# Tuning a nanobody against a bacterial peroxiredoxin

The target is the putative bacterial peroxiredoxin Bcp, from a family of enzymes that reduce peroxides. Its binding site spans helices, strands and loops, mixing charged side chains with hydrophobic patches. The binder is a 125-residue nanobody that approaches through its CDR2 and CDR3 loops.

Target sequence: MLKPNDKAPDFALPNDDGAEISLKDFGRKTLIVYFYPKDNTPGCTLEASDFSALLDEFIKKNAVVIGISPDSPKSHQNFIQKHNLKHILLSDPDKKVASLYGAFGKKMMYGKEVMGIIRSTFVIQNGIILHAFYNVRAKAHAQFILDLL

Starting nanobody: QVQLVETGGGLVQTGGSLRLSCKASGRTDGINAMGWFRQAPGKERDFVAKIYWSSGKTTYADSVKGRFTISRDNASNMVYLLMNNLKPEDTAVYYCAAIDLGFGSRFTLDDIDYWGQGTQVTVSS

Predicted starting complex, target first:
């Protein structure tokens, strides 16, 4: 699991248009990178909608929001259109970036142990982890992150 | 702040070609994508083409695919629109547009952070 002052794992992943977006593209901006299991599920939709609704407030604080899931770019296009999402969504189909962040592993789902994406959020600045949150609950999470900035 | 200035518009006959240029100046290090919209008389501004600044990936409106080519020159902060096989329906004011790095892939009128003043393209029959 990542801790404050750890180096943020690198990534280069396609957005919904298939354009590659990399950690290094953001310069000195603060990155809010969150991992979520799957497009169009209730918790993931709440989380994404809340981040998108607050996006202007994040930008005022020199921050950008990036959501990462295993869904395809096409799935992200549909998710963005259906919910009028404004922030960046990146596809990690092999869960490789999620694994590097510790955001893929054993989790409890309906009383069963399964392997999956662990809902998590990382605040990154100059390639360094400032905050790392694992096993995040979607409700009020985006506002909680905004308040840290 | 970013300023966008278009050049290259003019009058051309059907089947002809024009190359539009857009110079970006100011704080250009935060640009995610740049592109072009056009506004025909009595119409709303419509998407034409965009190019992502870092990756160079391009997207086109269906009505211009195969005829128009968007490109960029990072060293000069220029974006170009090469318009071939022009038709009378391509007549419009063409606007350069840019979005900030913090926004996603949407390139709609509501998403655009910076606009140029526009350049007229007139295609005569």
């Amino acid at each position: 699991m990542l801790k404050p002052n750890d180096k943020a794992p690198d990534f280069a992943l396609p957005n919904d248009d298939g354009a590659e977006i990399s950690l290094k593209d953001f310069g000195r901006k603060t990155l809010i990178v969150y991992f979520y299991p799957k497009d169009n599920t209730p918790g993931c939709t709440l989380e994404a909608s809340d981040f998108s609704a607050l996006l202007d407030e994040f930008i005022k604080k020199n921050a950008v929001v990036i959501g990462i899931s295993p869904d395809s770019p096409k799935s992200h296009q549909n998710f963005i259109q259906k919910h009028n999402l404004k922030h960046i969504l990146l596809s990690d189909p092999d869960k490789k970036v999620a694994s590097l962040y510790g955001a893929f592993g054993k989790k409890m789902m309906y009383g069963k142990e399964v392997m999956g994406i662990i809902r998590s959020t990382f605040v990154i600045q100059n390639g360094i982890i400032l905050h790392a949150f694992y096993n995040v609950r979607a409700k009020a999470h985006a506002q909680f992150i905004l308040d840290l900035l | 702040q970013v300023q966008l200035v278009e050049t290259g518009g003019g009058l051309v006959q059907t089947g002809g070609s024009l190359r539009l240029s857009c110079k970006a100046s100011g704080r250009t290090d935060g640009i995610n994508a740049m592109g072009w919209f056009r506004q025909a008389p009595g119409k709303e501004r419509d998407f034409v083409a965009k190019i992502y600044w870092s990756s160079g990936k391009t997207t086109y409106a269906d009505s211009v695919k195969g005829r128009f080519t968007i490109s960029r020159d990072n060293a000069s902060n220029m974006v170009y629109l090469l318009m071939n096989n022009l038709k009378p329906e391509d007549t419009a004011v063409y606007y350069c547009a840019a979005i900030d790095l913090g926004f996603g892939s949407r390139f709609t009128l509501d998403d655009i952070d910076y606009w140029g003043q526009g350049t007229q393209v007139t295609v005569s029959s």

Numbering runs sequentially along each chain, with no antibody scheme. Every structure and binding effect here is a computed estimate, untested by experiment.

All mutations are in the nanobody. Each design is compared with the parent sequence, meaning the best one so far.

## The two binding loops

Q: What happens with Y52->R in CDR2 and F103->Y in CDR3?

A: The design comes out far behind in the prediction, with no reliable pose. In the parent, Y52 hydrogen-bonds to target N15 and D17 and lies against D17 and A19, while F103 rests on the target's hydrophobic L55 and I59. Arginine may be a poor substitute for a flat ring, but either mutation could be responsible.

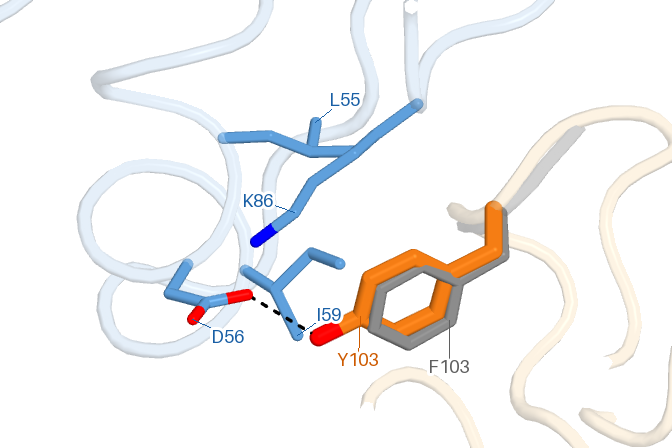
F103->Y beside target L55, D56, I59 and K86, with the old side chain gray, the new one orange and target residues blue. Only one of the repeated predictions is pictured each time, with dashes for its possible hydrogen bonds; the discussion ignores those that don't recur across predictions.

Q: How do S55->N in CDR2 and L101->I in CDR3 fare?

A: Computed binding drops sharply, and the model cannot place the nanobody with confidence. The parent's S55 only grazes target A19 and E20, whereas L101 nestles against target F26 and K29. Isoleucine branches closer to the backbone, which could spoil that fit.

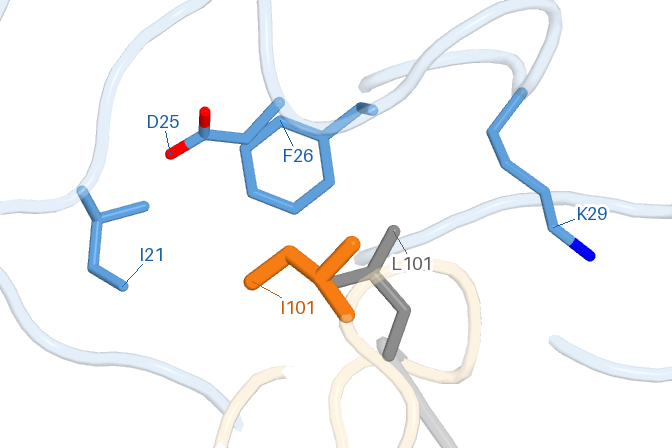
L101->I near target I21, D25, F26 and K29.

Q: What about Y52->K with R106->P in CDR3?

A: This pair is predicted to be very damaging and yields no dependable complex. Lysine lacks the ring of Y52. Proline constrains the backbone and cannot reproduce the hydrogen bond from R106 to target N84, or its long reach toward target I80.

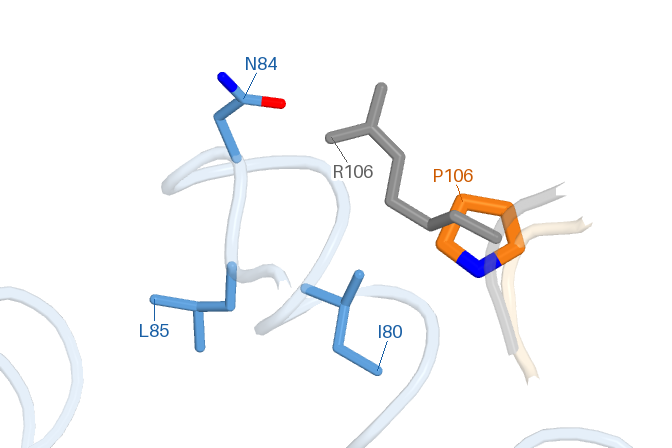
R106->P, overlaid on the parent's pose, with target I80, N84 and L85.

## CDR2 and the target's strand

Q: What do S55->I and T59->N, both in CDR2, do?

A: By the model, the nanobody is much less likely to bind, and its position is uncertain. Both original residues are peripheral, with S55 brushing target A19 and E20, and T59 brushing target D17. Such light contacts do not explain the result.

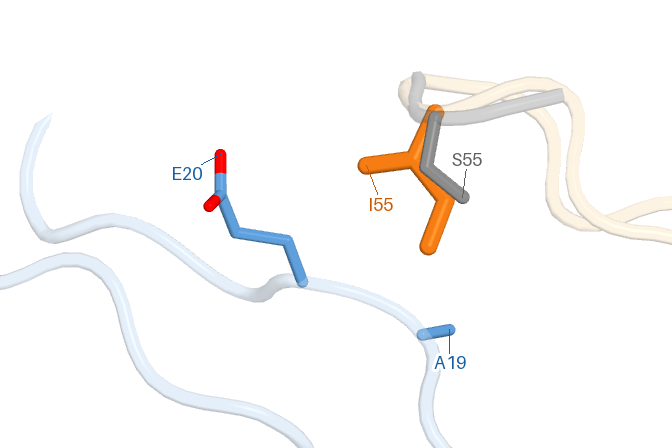
S55->I, superimposed on the parent's pose, beside target A19 and E20.

Q: And S55->T with K57->R, also in CDR2?

A: Computed binding falls steeply, with no convincing pose. The parent's K57 lies across target G18 and A19. Arginine keeps the charge but has a broader tip, and threonine adds a branch to serine. Even these conservative changes may disturb the loop's fit.

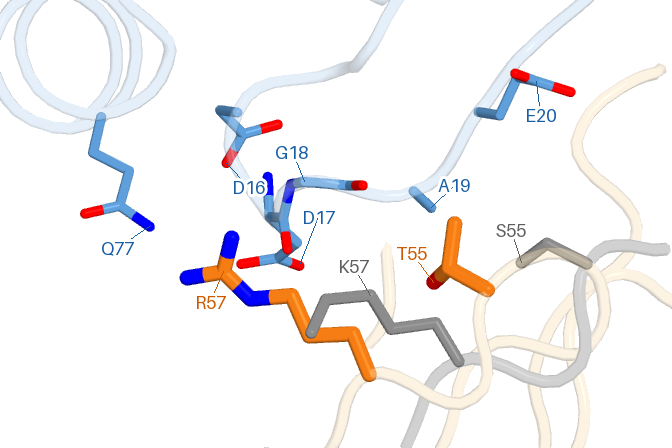
K57->R and S55->T along target D16 to E20, with Q77 also drawn.

Q: How does K57->F combine with F103->Y?

A: The design comes out far ahead in the prediction and becomes the parent sequence. F57 covers target G18 and A19 as lysine did, and their small size plausibly leaves a good surface for a flat ring. Y103 stays against target I59 but loses its packing on L55.

The pose shifts, bringing Y52 onto target I21 and L101 onto target I88. Meanwhile, G104 loses a backbone hydrogen bond to target K86, S105 loses its hydrogen bond to target D16, and R106 leaves target I80. Neither mutation can take sole credit, though Y103 doing well here casts suspicion on R52 in the first design.

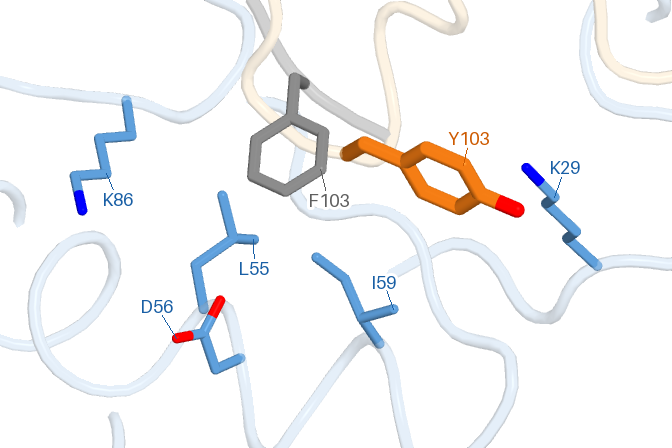
F103->Y with target K29, L55, D56, I59 and K86.

Q: What follows from Y52->I and F57->G?

A: Binding is far less likely by the model, which settles on no trustworthy pose. The mutations remove both rings that cover the target between D17 and A19. Isoleucine cannot make tyrosine's hydrogen bonds, and glycine offers no side chain for packing.

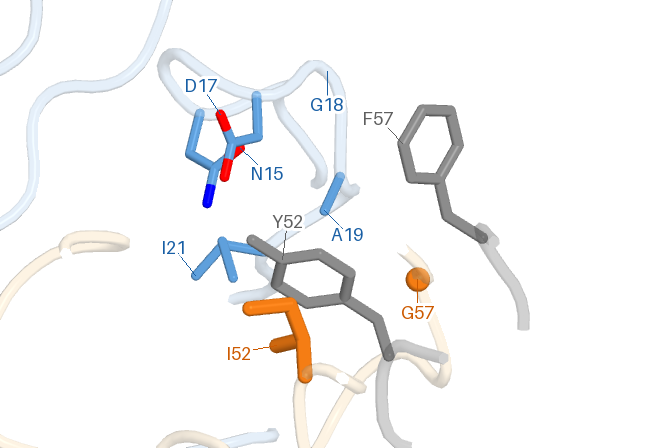
Y52->I and F57->G facing target N15, D17, G18, A19 and I21.

## Around the target's D16 and D17

Q: How does the nanobody respond to F57->Y and R106->D?

A: The prediction puts it far behind, without a clear binding mode. In this parent, R106 forms a salt bridge with target D16, so aspartate could turn attraction into repulsion. The effect of adding a hydroxyl to the ring over target G18 and A19 cannot be separated out.

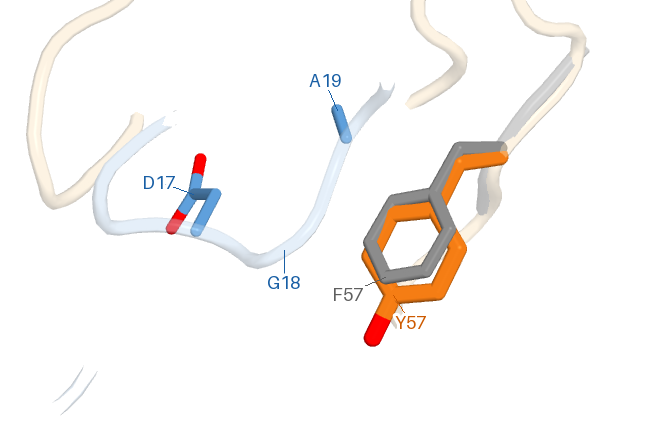
F57->Y, laid onto the parent's pose, over target D17, G18 and A19.

Q: What is the effect of Y52->F and S55->P?

A: They are predicted to be severely damaging, leaving the pose unresolved. Phenylalanine keeps the ring but drops the hydroxyl that can bond to target N15 and D17. Proline, at the lightly contacting position 55, may also distort CDR2.

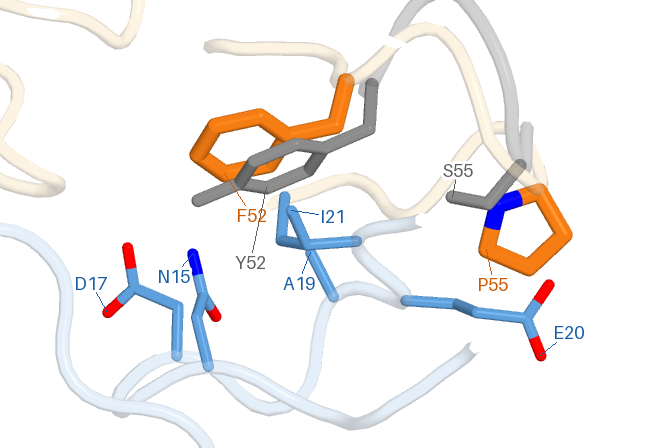
Y52->F and S55->P near target N15, D17, A19, E20 and I21.

Q: What about G102->D and R106->F, both in CDR3?

A: Computed binding goes down a long way, and no credible complex emerges. G102 skims the target's L55, I59, V64 and I88, a greasy setting probably ill suited to a charge. Phenylalanine at 106 also forfeits the salt bridge to target D16.

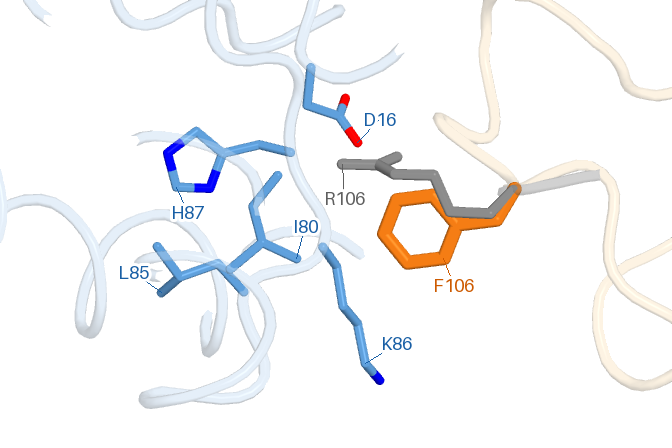
R106->F, placed on the parent's pose, with target D16, I80 and L85 to H87.

Q: Where do Y52->L and S55->H leave the design?

A: It lands far behind in the prediction, with no reliable placement. Leucine is hydrophobic but cannot hydrogen-bond to target N15 or D17. Histidine adds bulk where serine only just reaches target A19 and E20.

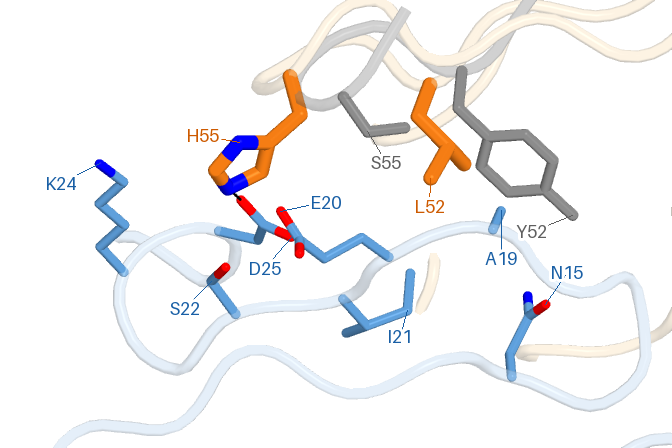
Y52->L and S55->H with target N15, A19 to S22, K24 and D25.

## The target's D25 and the CDR3 edge

Q: How do S54->R in CDR2 and R106->H perform?

A: The design is less likely to bind, by the model. R54 replaces serine's hydrogen bond to target D25 with salt bridges to target E20 and D25, plus a hydrogen bond to target S22. Nanobody N32 also gains a bond to the backbone of D25. H106, however, trades the salt bridge to target D16 for packing on I80. That loss may outweigh the gains, or the exposed new salt bridges may be worth little.

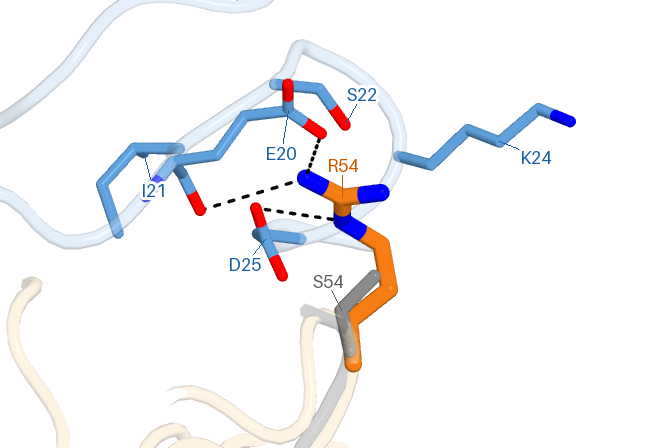
S54->R beside target E20, I21, S22, K24 and D25.

Q: What comes of Y52->K with S54->Y?

A: The pair is predicted to be highly damaging, and the pose is again uncertain. Lysine could in principle pair with target D17, but it cannot mimic the packing of Y52. Tyrosine at 54 puts a large ring where a small serine bonds to target D25.

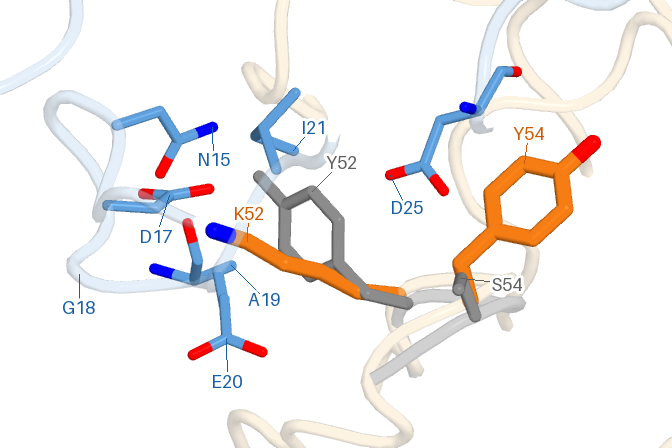
Y52->K and S54->Y, overlaid on the parent's pose, with target N15, D17 to I21 and D25.

Q: What about S54->I with I99->R in CDR3?

A: Computed binding goes up, and this becomes the parent sequence. I54 leans on target D25 instead of hydrogen-bonding to it. Position 99 makes no lasting target contact before or after, so any effect there is probably indirect.

The pose moves again: F57 adds packing on target D17, and L101 returns from target I88 to F26 and K29. Y52 leaves target I21, and nanobody D100 loses a salt bridge to target K29. The gain may reflect this reseating, and cannot be assigned to one mutation.

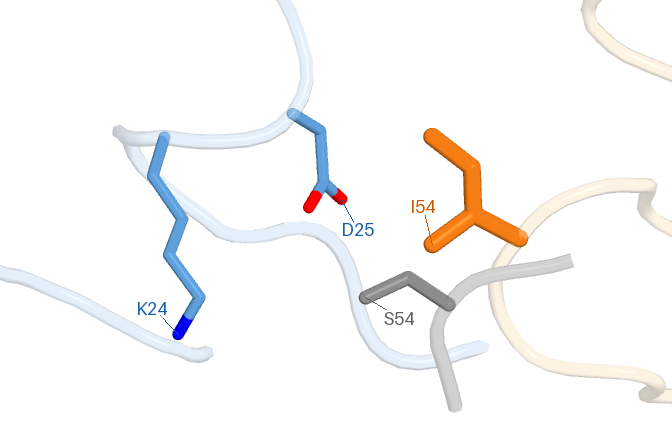
S54->I next to target K24 and D25.

Q: How do G30->D in CDR1 and G104->N in CDR3 fare?

A: They come out behind in the prediction. D30 forms a salt bridge with target K29, where glycine had no steady contact. N104 keeps the backbone bond to target K86, which is present again in this parent. It also packs against target I80, K86 and H87 and bonds to the backbone of target L85 through H87. These added contacts do not explain the decline, though the loops may depend on glycine's flexibility.

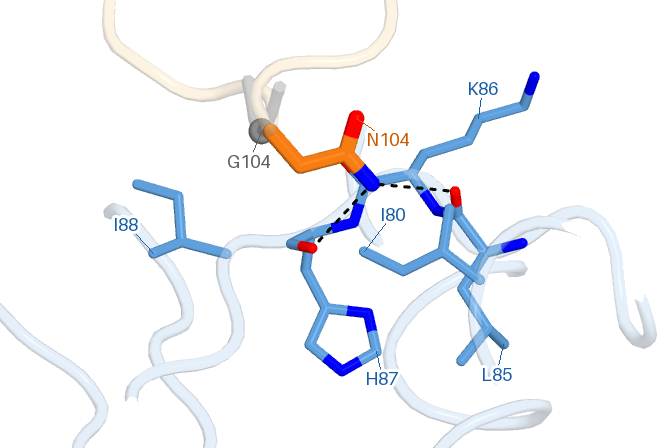
G104->N with target I80 and L85 to I88.

## What this target wants

The best design carries S54->I, K57->F, I99->R and F103->Y. It comes out far ahead of the start in the prediction, with a confidently modeled interface.

Final nanobody: QVQLVETGGGLVQTGGSLRLSCKASGRTDGINAMGWFRQAPGKERDFVAKIYWISGFTTYADSVKGRFTISRDNASNMVYLLMNNLKPEDTAVYYCAARDLGYGSRFTLDDIDYWGQGTQVTVSS

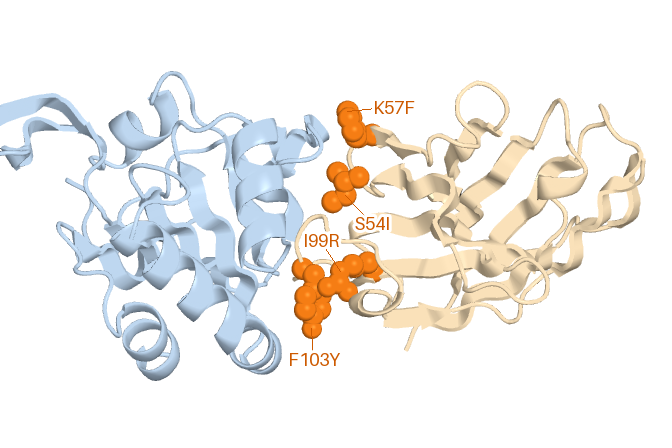
The final complex, with the target pale blue, the nanobody pale orange and side chains that differ from the start as orange spheres.

In CDR2, the predictions favor a positive K50 paired with target D17, a tyrosine at 52 bonding to target N15 and D17, and a phenylalanine at 57 covering target D17 to A19. Isoleucine at 54 fits against target D25.

In CDR3, they favor hydrophobic L101 on target F26 and K29, and Y103 on target L55 and I59, where it also hydrogen-bonds to D56 in the final model. G104 bonds to the backbone of target K86, and S105 to target D16. The long, polar R106 rests on target I80 and bonds to N84.

The predictions argue against replacing Y52, S55 or R106, or putting a charge at G102, although every such mutation comes paired with another. Extra salt bridges and hydrogen bonds are no guarantee of better computed binding: the favored designs keep a close fit of rings and hydrophobic side chains around a few polar anchors.